A phenylalanine on one of the target's helices marked this site, lying among aliphatic side chains with charged residues around them. The target was a DUF4326 domain-containing protein, possibly a single domain of it, and the binder was a nanobody. All structures and effects on binding were a model's predictions, and none was measured.

Target sequence: MTKPARLQLSRAKGFNLQQTSKATNGLSAVNVARPSRFGNPVTKQDFVDLQEIFAEAGLKPIEGTWQEHAVRCFDAWIGGDIDEMGAPPTADEIQRDLQGKNLACWCKPGDPCHADVLLFIANHSSEAKP

Starting nanobody: QVQLVQSGGGLVQAGGSLRLSCAASVRISISTPLGWYRQAPGKQRELVADIIGESFTYYADSGKGRFTISRDNAKNTVYLQMNRLKPEDTAVYYCHAELYEGGGLEAWGQGTQVTVSS

The predicted pose of the binder on its target:
């Protein structure tokens, strides 16, 4: 069984997502970058702003990169732990629409990405944290 | 190069419990799937449980309801709590990290023997 993978979107002339996806492992792809409903609403600016709030409050800075923070927030949001980000896609919707598909986003290879969380949920029938 | 170092196995009576630990030599991204596999004598290696982030876990049917996977990001460690152990759980248990989702790069722990006596 072919394992779905993460792909990087490109603005380079000639880039074709489905052609790239098929060449990689024969699977079709879904773009999960914003404004997709599967996109991560957390931005780099959100992280910068939150770090400033922590500093002004005398709190220790948030550890790690903004990409790690964004994925942690996405993970919590999909898991139902963040009300102020609106209703996330459900695990059933993720499995229905993304299972067996390569997932594409702008994140560089090796950087943490919300697509990694989606790949896990879509292809494992994963359970949310109790 | 990521190294995964395991501890916590051993011999236990049926009905007992064990906690396996796996510490990574470097920080592992929250988006890196971490998991536990096992291989019993004469059988293929099989997934036991895996976890991504802090919210999503998967359990194979063989341990569902008895096993709990967790991670401690501050200690860079993943755990498998195994309760109500059965002789059928006897195997070498391996910690696993999927380091690169598109390139097939992964890391495995050295393995730890779990033996459940009847």
């Amino acid at each position: 069984m072919t394992k779905p993978a993460r792909l990087q979107l490109s603005r380079a002339k000639g880039f074709n997502l489905q052609q790239t996806s098929k060449a990689t492992n024969g699977l079709s792809a879904v773009n999960v970058a914003r404004p997709s409903r599967f996109g991560n609403p957390v931005t780099k600016q959100d992280f910068v702003d939150l770090q400033e709030i922590f500093a002004e409050a005398g709190l220790k800075p948030i550890e790690g990169t903004w990409q790690e923070h964004a994925v942690r927030c996405f993970d919590a949001w999909i898991g139902g732990d963040i009300d102020e980000m609106g209703a996330p896609p459900t695990a059933d919707e993720i499995q229905r629409d993304l299972q067996g598909k390569n997932l594409a986003c702008w994140c560089k290879p090796g950087d943490p990405c919300h697509a990694d969380v989606l790949l896990f949920i879509a292809n494992h029938s994963s359970e949310a944290k109790p | 190069q990521v190294q995964l170092v395991q501890s916590g196995g051993g011999l236990v009576q049926a009905g007992g419990s064990l906690r396996l630990s796996c510490a990574a030599s470097v920080r592992i991204s929250i988006s890196t799937p971490l998991g536990w596999y096992r291989q019993a004598p004469g059988k293929q290696r099989e997934l036991v449980a895996d976890i991504i982030g802090e919210s999503f876990t998967y359990y194979a049917d063989s341990g569902k309801g008895r096993f709990t996977i967790s991670r401690d990001n501050a200690k860079n460690t993943v755990y498998l709590q195994m309760n109500r152990l059965k002789p059928e759980d006897t195997a070498v248990y391996y910690c696993h990290a999927e380091l690169y989702e598109g390139g097939g790069l992964e890391a495995w722990g050295q393995g730890t023997q779990v033996t459940v006596s009847s």

Residues were numbered sequentially along each chain, without an antibody numbering scheme. In the starting model, the binder's CDR2 covered that phenylalanine, Phe120, and its helical neighbours. CDR1 stretched from the target's Glu68 to Asp116, and CDR3 reached its N-terminal Lys3 and Arg6. Each trial mutated the best design so far, called the parent sequence.

## Trial 1: D50E and Y58L

The first trial paired D50E with Y58L in CDR2, and predicted binding suffered. The binder's Asp50 had rested against the target's Phe120 and hydrogen-bonded to His124. The longer glutamate kept the Phe120 contact but lost the bond, while Leu58 still touched His124 as the tyrosine had. Farther away, the binder's Glu101 stopped packing against the target's Arg6. The missing hydrogen bond was a plausible cause, though neither mutation was tested alone.

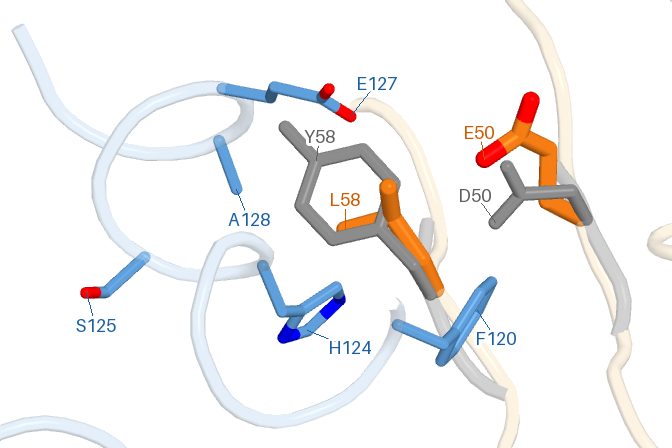
D50E and Y58L near the target's Phe120 and His124, with old side chains in gray, new ones in orange and target residues in blue. Only one of the repeated predictions is pictured each time, with dashes for its possible hydrogen bonds; some don't hold up in repeat predictions, and the text doesn't count them.

## Trial 2: S55N

After S55N, the binder was predicted to hold the target about as tightly as the parent sequence did. Ser55, in CDR2, had hydrogen-bonded to both the side chain and backbone of the target's Asp75. Asparagine gave up the bond to that backbone, kept the others and added some packing against Asp75. Either small, neutral hydrogen-bond donor apparently suited this acidic neighbour.

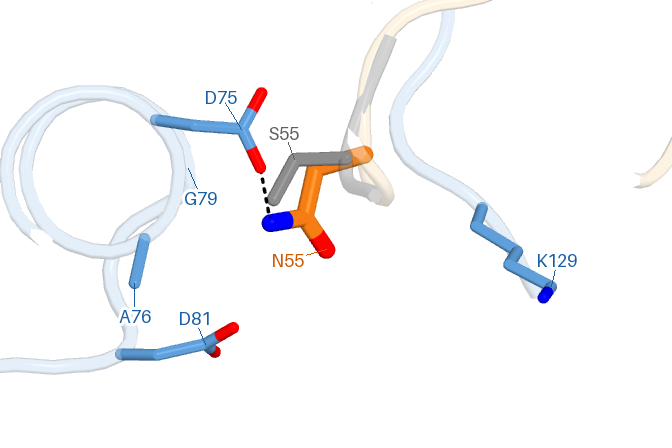
S55N beside the target's Asp75, Ala76 and Gly79.

## Trial 3: E101L

The E101L variant was expected to bind worse. Glu101, in CDR3, had lain against the target's Arg6 and formed a salt bridge with it. Leucine left the arginine and settled against the target's Asp116 and Leu119. That new packing seemed a poor exchange for the charge pair.

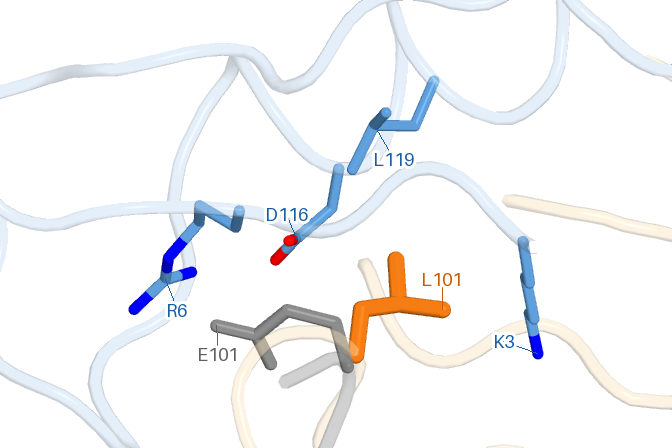
E101L with the target's Arg6, Asp116 and Leu119.

## Trial 4: I52N

Next came I52N, which badly hurt predicted binding. Ile52, in CDR2, had nestled against the target's Asp116, Val117 and Phe120. With asparagine there, the model could not place the binder reliably. The side chains are similar in size, so the likely problem was a polar amide on a largely hydrophobic patch, where it would shed water with little in return.

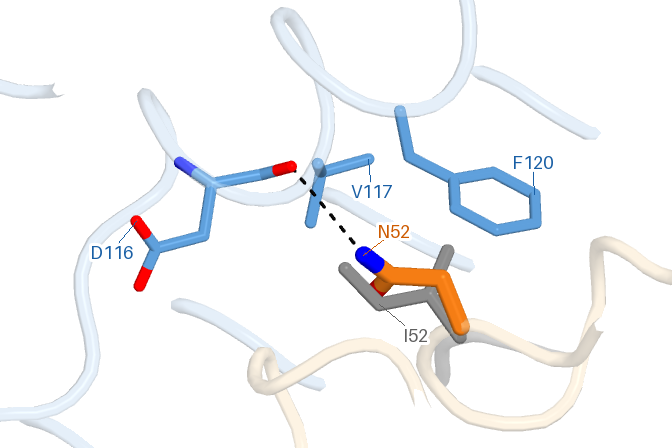
I52N facing the target's Asp116, Val117 and Phe120.

## Trial 5: S29R and E54D

With S29R and E54D, the modelled hold on the target was looser than that of the parent sequence. In CDR1, Ser29 had only grazed the target's Pro112, whereas arginine leaned on it and hydrogen-bonded to the backbone of Gly110. In CDR2, Asp54 preserved the glutamate's salt bridge to the target's Arg72 and its backbone hydrogen bond to Asp75. These contacts did not explain the decline.

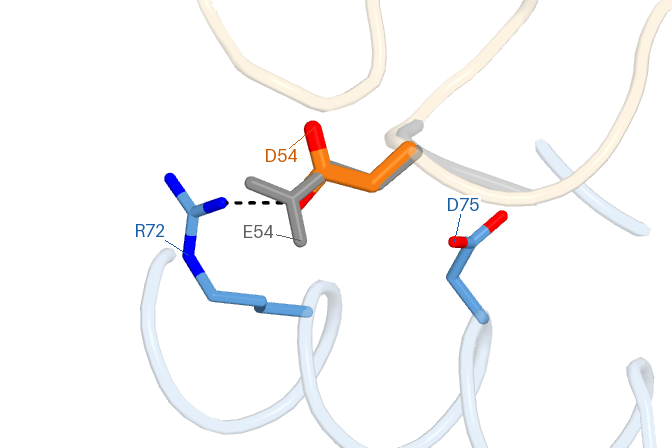
E54D beside the target's Arg72 and Asp75.

## Trial 6: I52Y and S55L

The variant carrying I52Y and S55L was predicted to bind far worse. It yielded no trustworthy complex, so there were no new contacts to inspect. Tyrosine may have been too bulky for the isoleucine's place against the target's Val117 and Phe120, and leucine lacked the hydroxyl that serine had offered Asp75. Either CDR2 change could have been responsible.

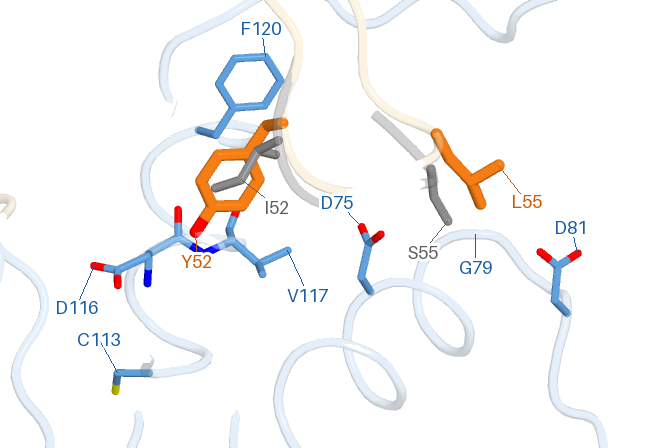
I52Y and S55L among the target's Asp75, Asp116, Val117 and Phe120.

## Trial 7: P33L

P33L, in CDR1, helped predicted binding. Proline had scarcely reached the target's Phe120, but leucine packed against it, probably extending the hydrophobic cover over the ring.

Other binder residues adjusted too. Ser31 gained a hydrogen bond to the backbone of the target's Cys113, and Tyr100 gained contact with Lys3 and a backbone-to-backbone bond with Arg6, while Phe56 lost touch with Gly79. Some of the benefit may have come from this resettling. The P33L variant became the parent sequence.

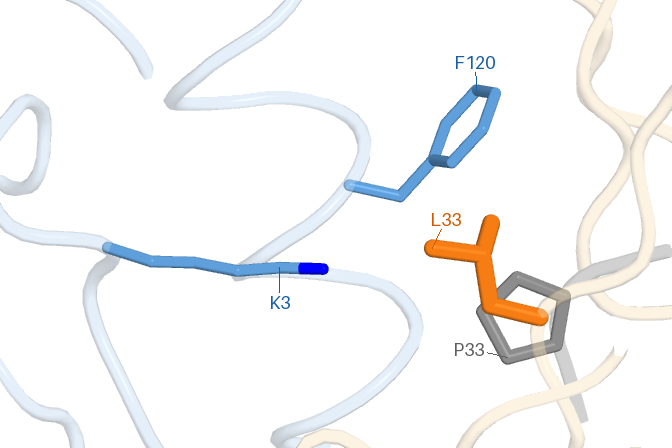
P33L with the target's Phe120 and Lys3.

## Trial 8: G53H and Y58T

After G53H and Y58T, both in CDR2, the predicted grip was far weaker than that of the parent sequence, and no dependable binding arrangement emerged. Gly53 had sat at the edge of the target's Asp75, and Tyr58 had lain against His124. Histidine might have crowded the loop or disfavoured a shape that glycine allowed, while threonine removed an aromatic surface. Their effects could not be separated.

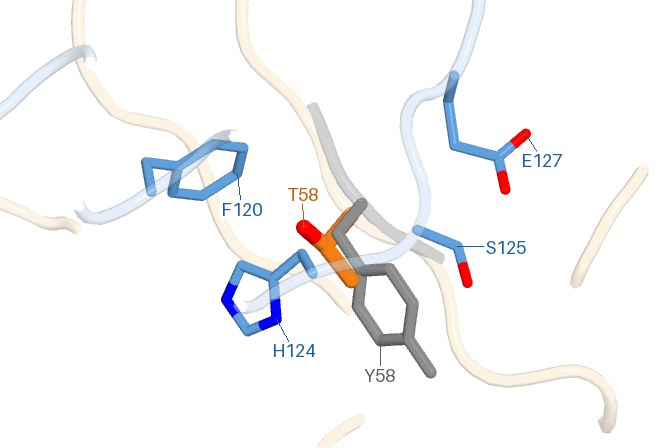
Y58T near the target's Phe120 and His124, with the variant laid onto the earlier design's pose.

## Trial 9: S55D and F56I

The S55D and F56I variant was expected to bind much worse, and the model found no convincing placement for it. In CDR2, Phe56 had spanned the target's Asp75, Ile78, Val117, Phe120 and Ile121, a surface that the smaller isoleucine might not fill. Aspartate at the binder's position 55 would also have set a negative charge beside Asp75, where neutral asparagine had been tolerated. Both explanations remained possible.

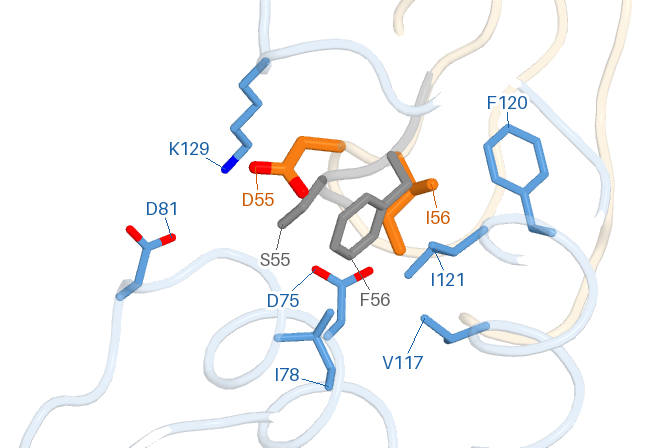
S55D and F56I near the target's Asp75, Ile78, Val117 and Phe120, with the variant laid onto the earlier design's pose.

## Trial 10: E101K

E101K severely damaged predicted binding. In the parent sequence, Glu101 had formed its salt bridge with the target's Arg6, touched Pro109 and hydrogen-bonded to the backbone of Gly110. Lysine left the binder without a credible docked position. Together with E101L, this suggested that removing the negative charge was costly and that reversing it beside Arg6 was costlier still.

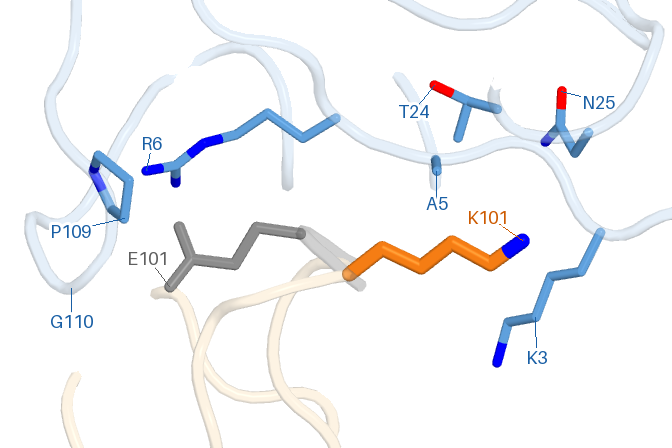
E101K near the target's Arg6, Pro109 and Gly110, with the variant laid onto the earlier design's pose.

## Trial 11: R27G and I51S

With R27G and I51S, the binder was predicted to hold on more tightly than the parent sequence did. Arg27, in CDR1, had formed a salt bridge with the target's Glu68, and glycine made no lasting contact. Position 51, in CDR2, only brushed the target's Phe120 as either residue, and the binder's Tyr100 lost its contact with Lys3.

The contacts did not account for the gain. Arg27 had been close to the target's like-charged Arg72 in the starting model, so relief of repulsion was conceivable, but neither mutation was isolated. Both joined P33L in the parent sequence.

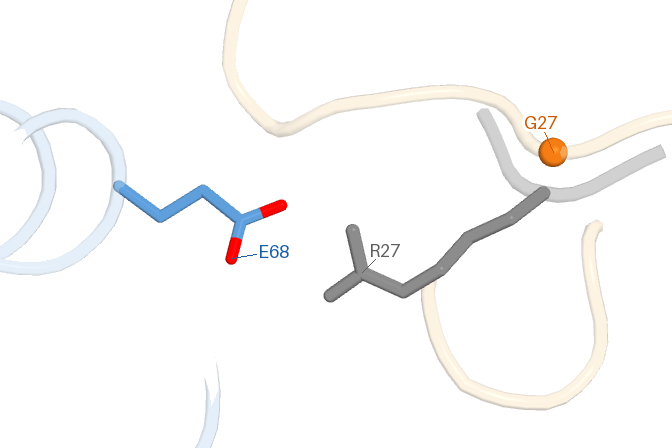
R27G beside the target's Glu68.

## Trial 12: Y58F and Y100K

The variant with Y58F and Y100K bound worse in the prediction. Tyr100, in CDR3, had by then been lying across the target's Asp116, Leu119 and Phe120, with its backbone bonded to that of Arg6. Lysine lost all of this and merely skimmed Gly110. The binder's Phe58 kept the contact with His124 but not with Phe120.

Elsewhere, the binder's Ile30 left Pro112 and Glu101 lost its bond to Gly110, while Ser55 and Phe56 gained packing against Asp75 and Gly79, respectively. The losses at position 100 seemed the likelier cause.

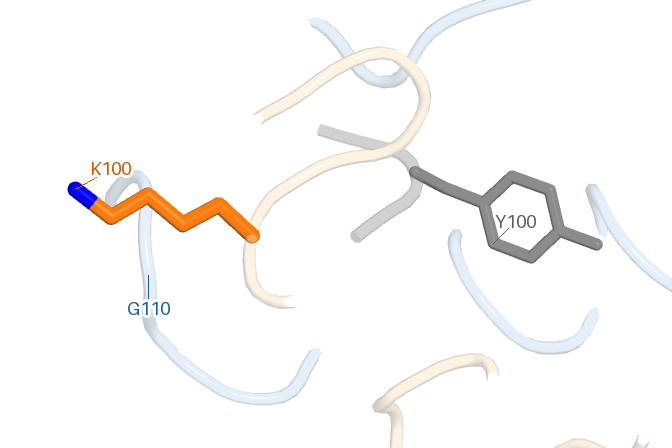
Y100K near the target's Gly110, with the old binder laid onto the new pose.

## Trial 13: Y100F and E101N

Combining Y100F and E101N in CDR3 hurt predicted binding. Phe100 stayed against the target's Asp116 and Leu119 but lost Phe120 and the backbone bond to Arg6. Asn101 still touched Arg6, but without the salt bridge or the contacts to Pro109 and Gly110. The binder's Phe56 regained the target's Gly79. The result fitted a preference for an acid at position 101, although Y100F may have contributed.

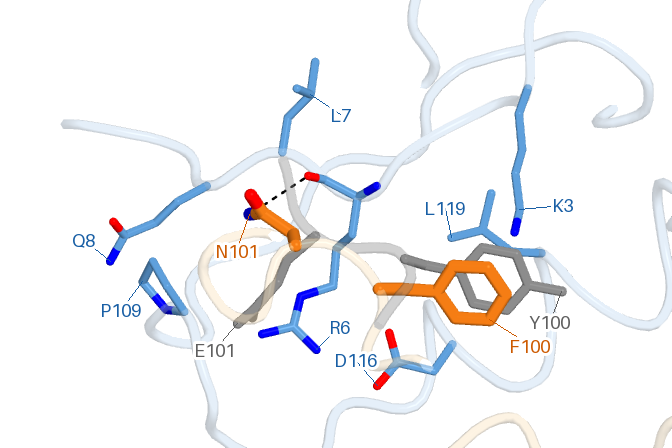
Y100F and E101N with the target's Arg6, Pro109, Asp116 and Leu119.

## Trial 14: I30V

After I30V, the modelled hold was about as tight as that of the parent sequence. Ile30, in CDR1, had touched the target's Val71, Arg72 and Pro112. The shorter valine kept Val71 and traded the others for Glu68, suggesting that this spot accepted either branched hydrophobic side chain.

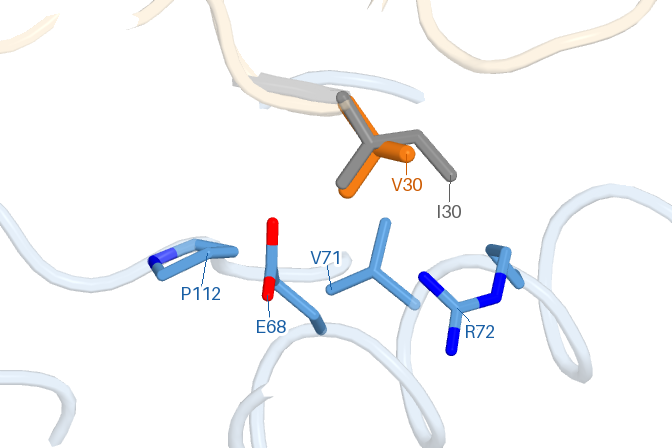
I30V among the target's Glu68, Val71, Arg72 and Pro112.

## Trial 15: T57N and Y58F

The T57N and Y58F variant was expected to bind about the same. Position 57, in CDR2, stayed marginal, skimming the target's Phe120 and losing a faint contact with Ala128. Phe58 met Phe120 and His124 just as tyrosine had, and the binder's Phe56 and Tyr100 picked up Gly79 and Lys3, respectively. The hydroxyl of Tyr58 therefore looked dispensable, which pointed further toward Y100K as the trouble in trial 12.

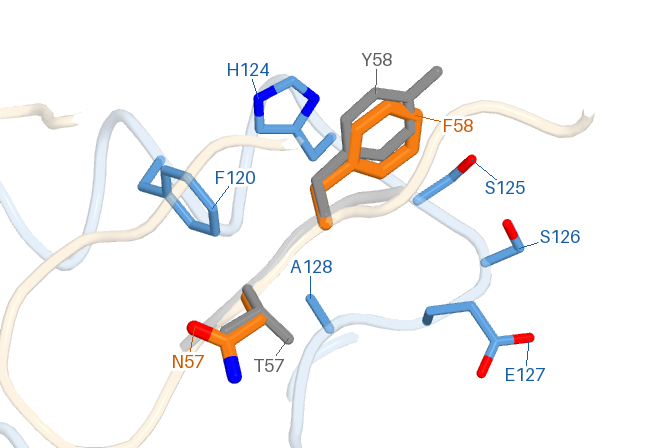
T57N and Y58F near the target's Phe120, His124 and Ala128.

## The final design

The best design came from trial 11 and carried R27G, P33L and I51S. It was predicted to bind far better than the starting nanobody, with a confidently modelled interface.

Final sequence: QVQLVQSGGGLVQAGGSLRLSCAASVGISISTLLGWYRQAPGKQRELVADSIGESFTYYADSGKGRFTISRDNAKNTVYLQMNRLKPEDTAVYYCHAELYEGGGLEAWGQGTQVTVSS

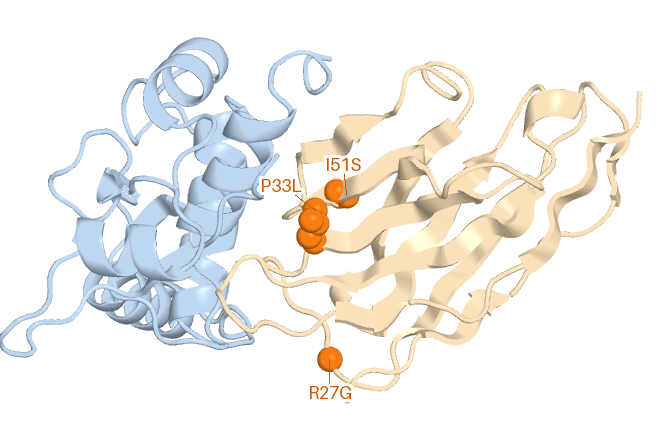
The final complex, with the target in pale blue, the binder in pale orange and side chains that differ from the start as orange spheres.

## What the predictions favored

The predictions favored hydrophobic cover over the target's Phe120 and its neighbours, supplied by the binder's Leu33, Ile52, Phe56 and Tyr100, with an aromatic ring at position 58 against His124. Isoleucine or valine served at position 30, against the target's Val71.

Around that core, they favored an acid at binder position 101 facing Arg6 and a small neutral donor at 55 facing Asp75. The best design also retained hydrogen bonds from its Ser31 to Asp116 and Asp50 to His124, and salt bridges from its Glu54 to Arg72 and Glu98 to Lys3, though none was tested alone. The salt bridge to the target's Glu68 appeared expendable.

The clearest things to avoid were a polar side chain at 52 and a neutral or, especially, positive one at 101. Paired mutations also cautioned, less conclusively, against bulk at 52 or 53, leucine or aspartate at 55, and losing the rings at 56, 58 or 100.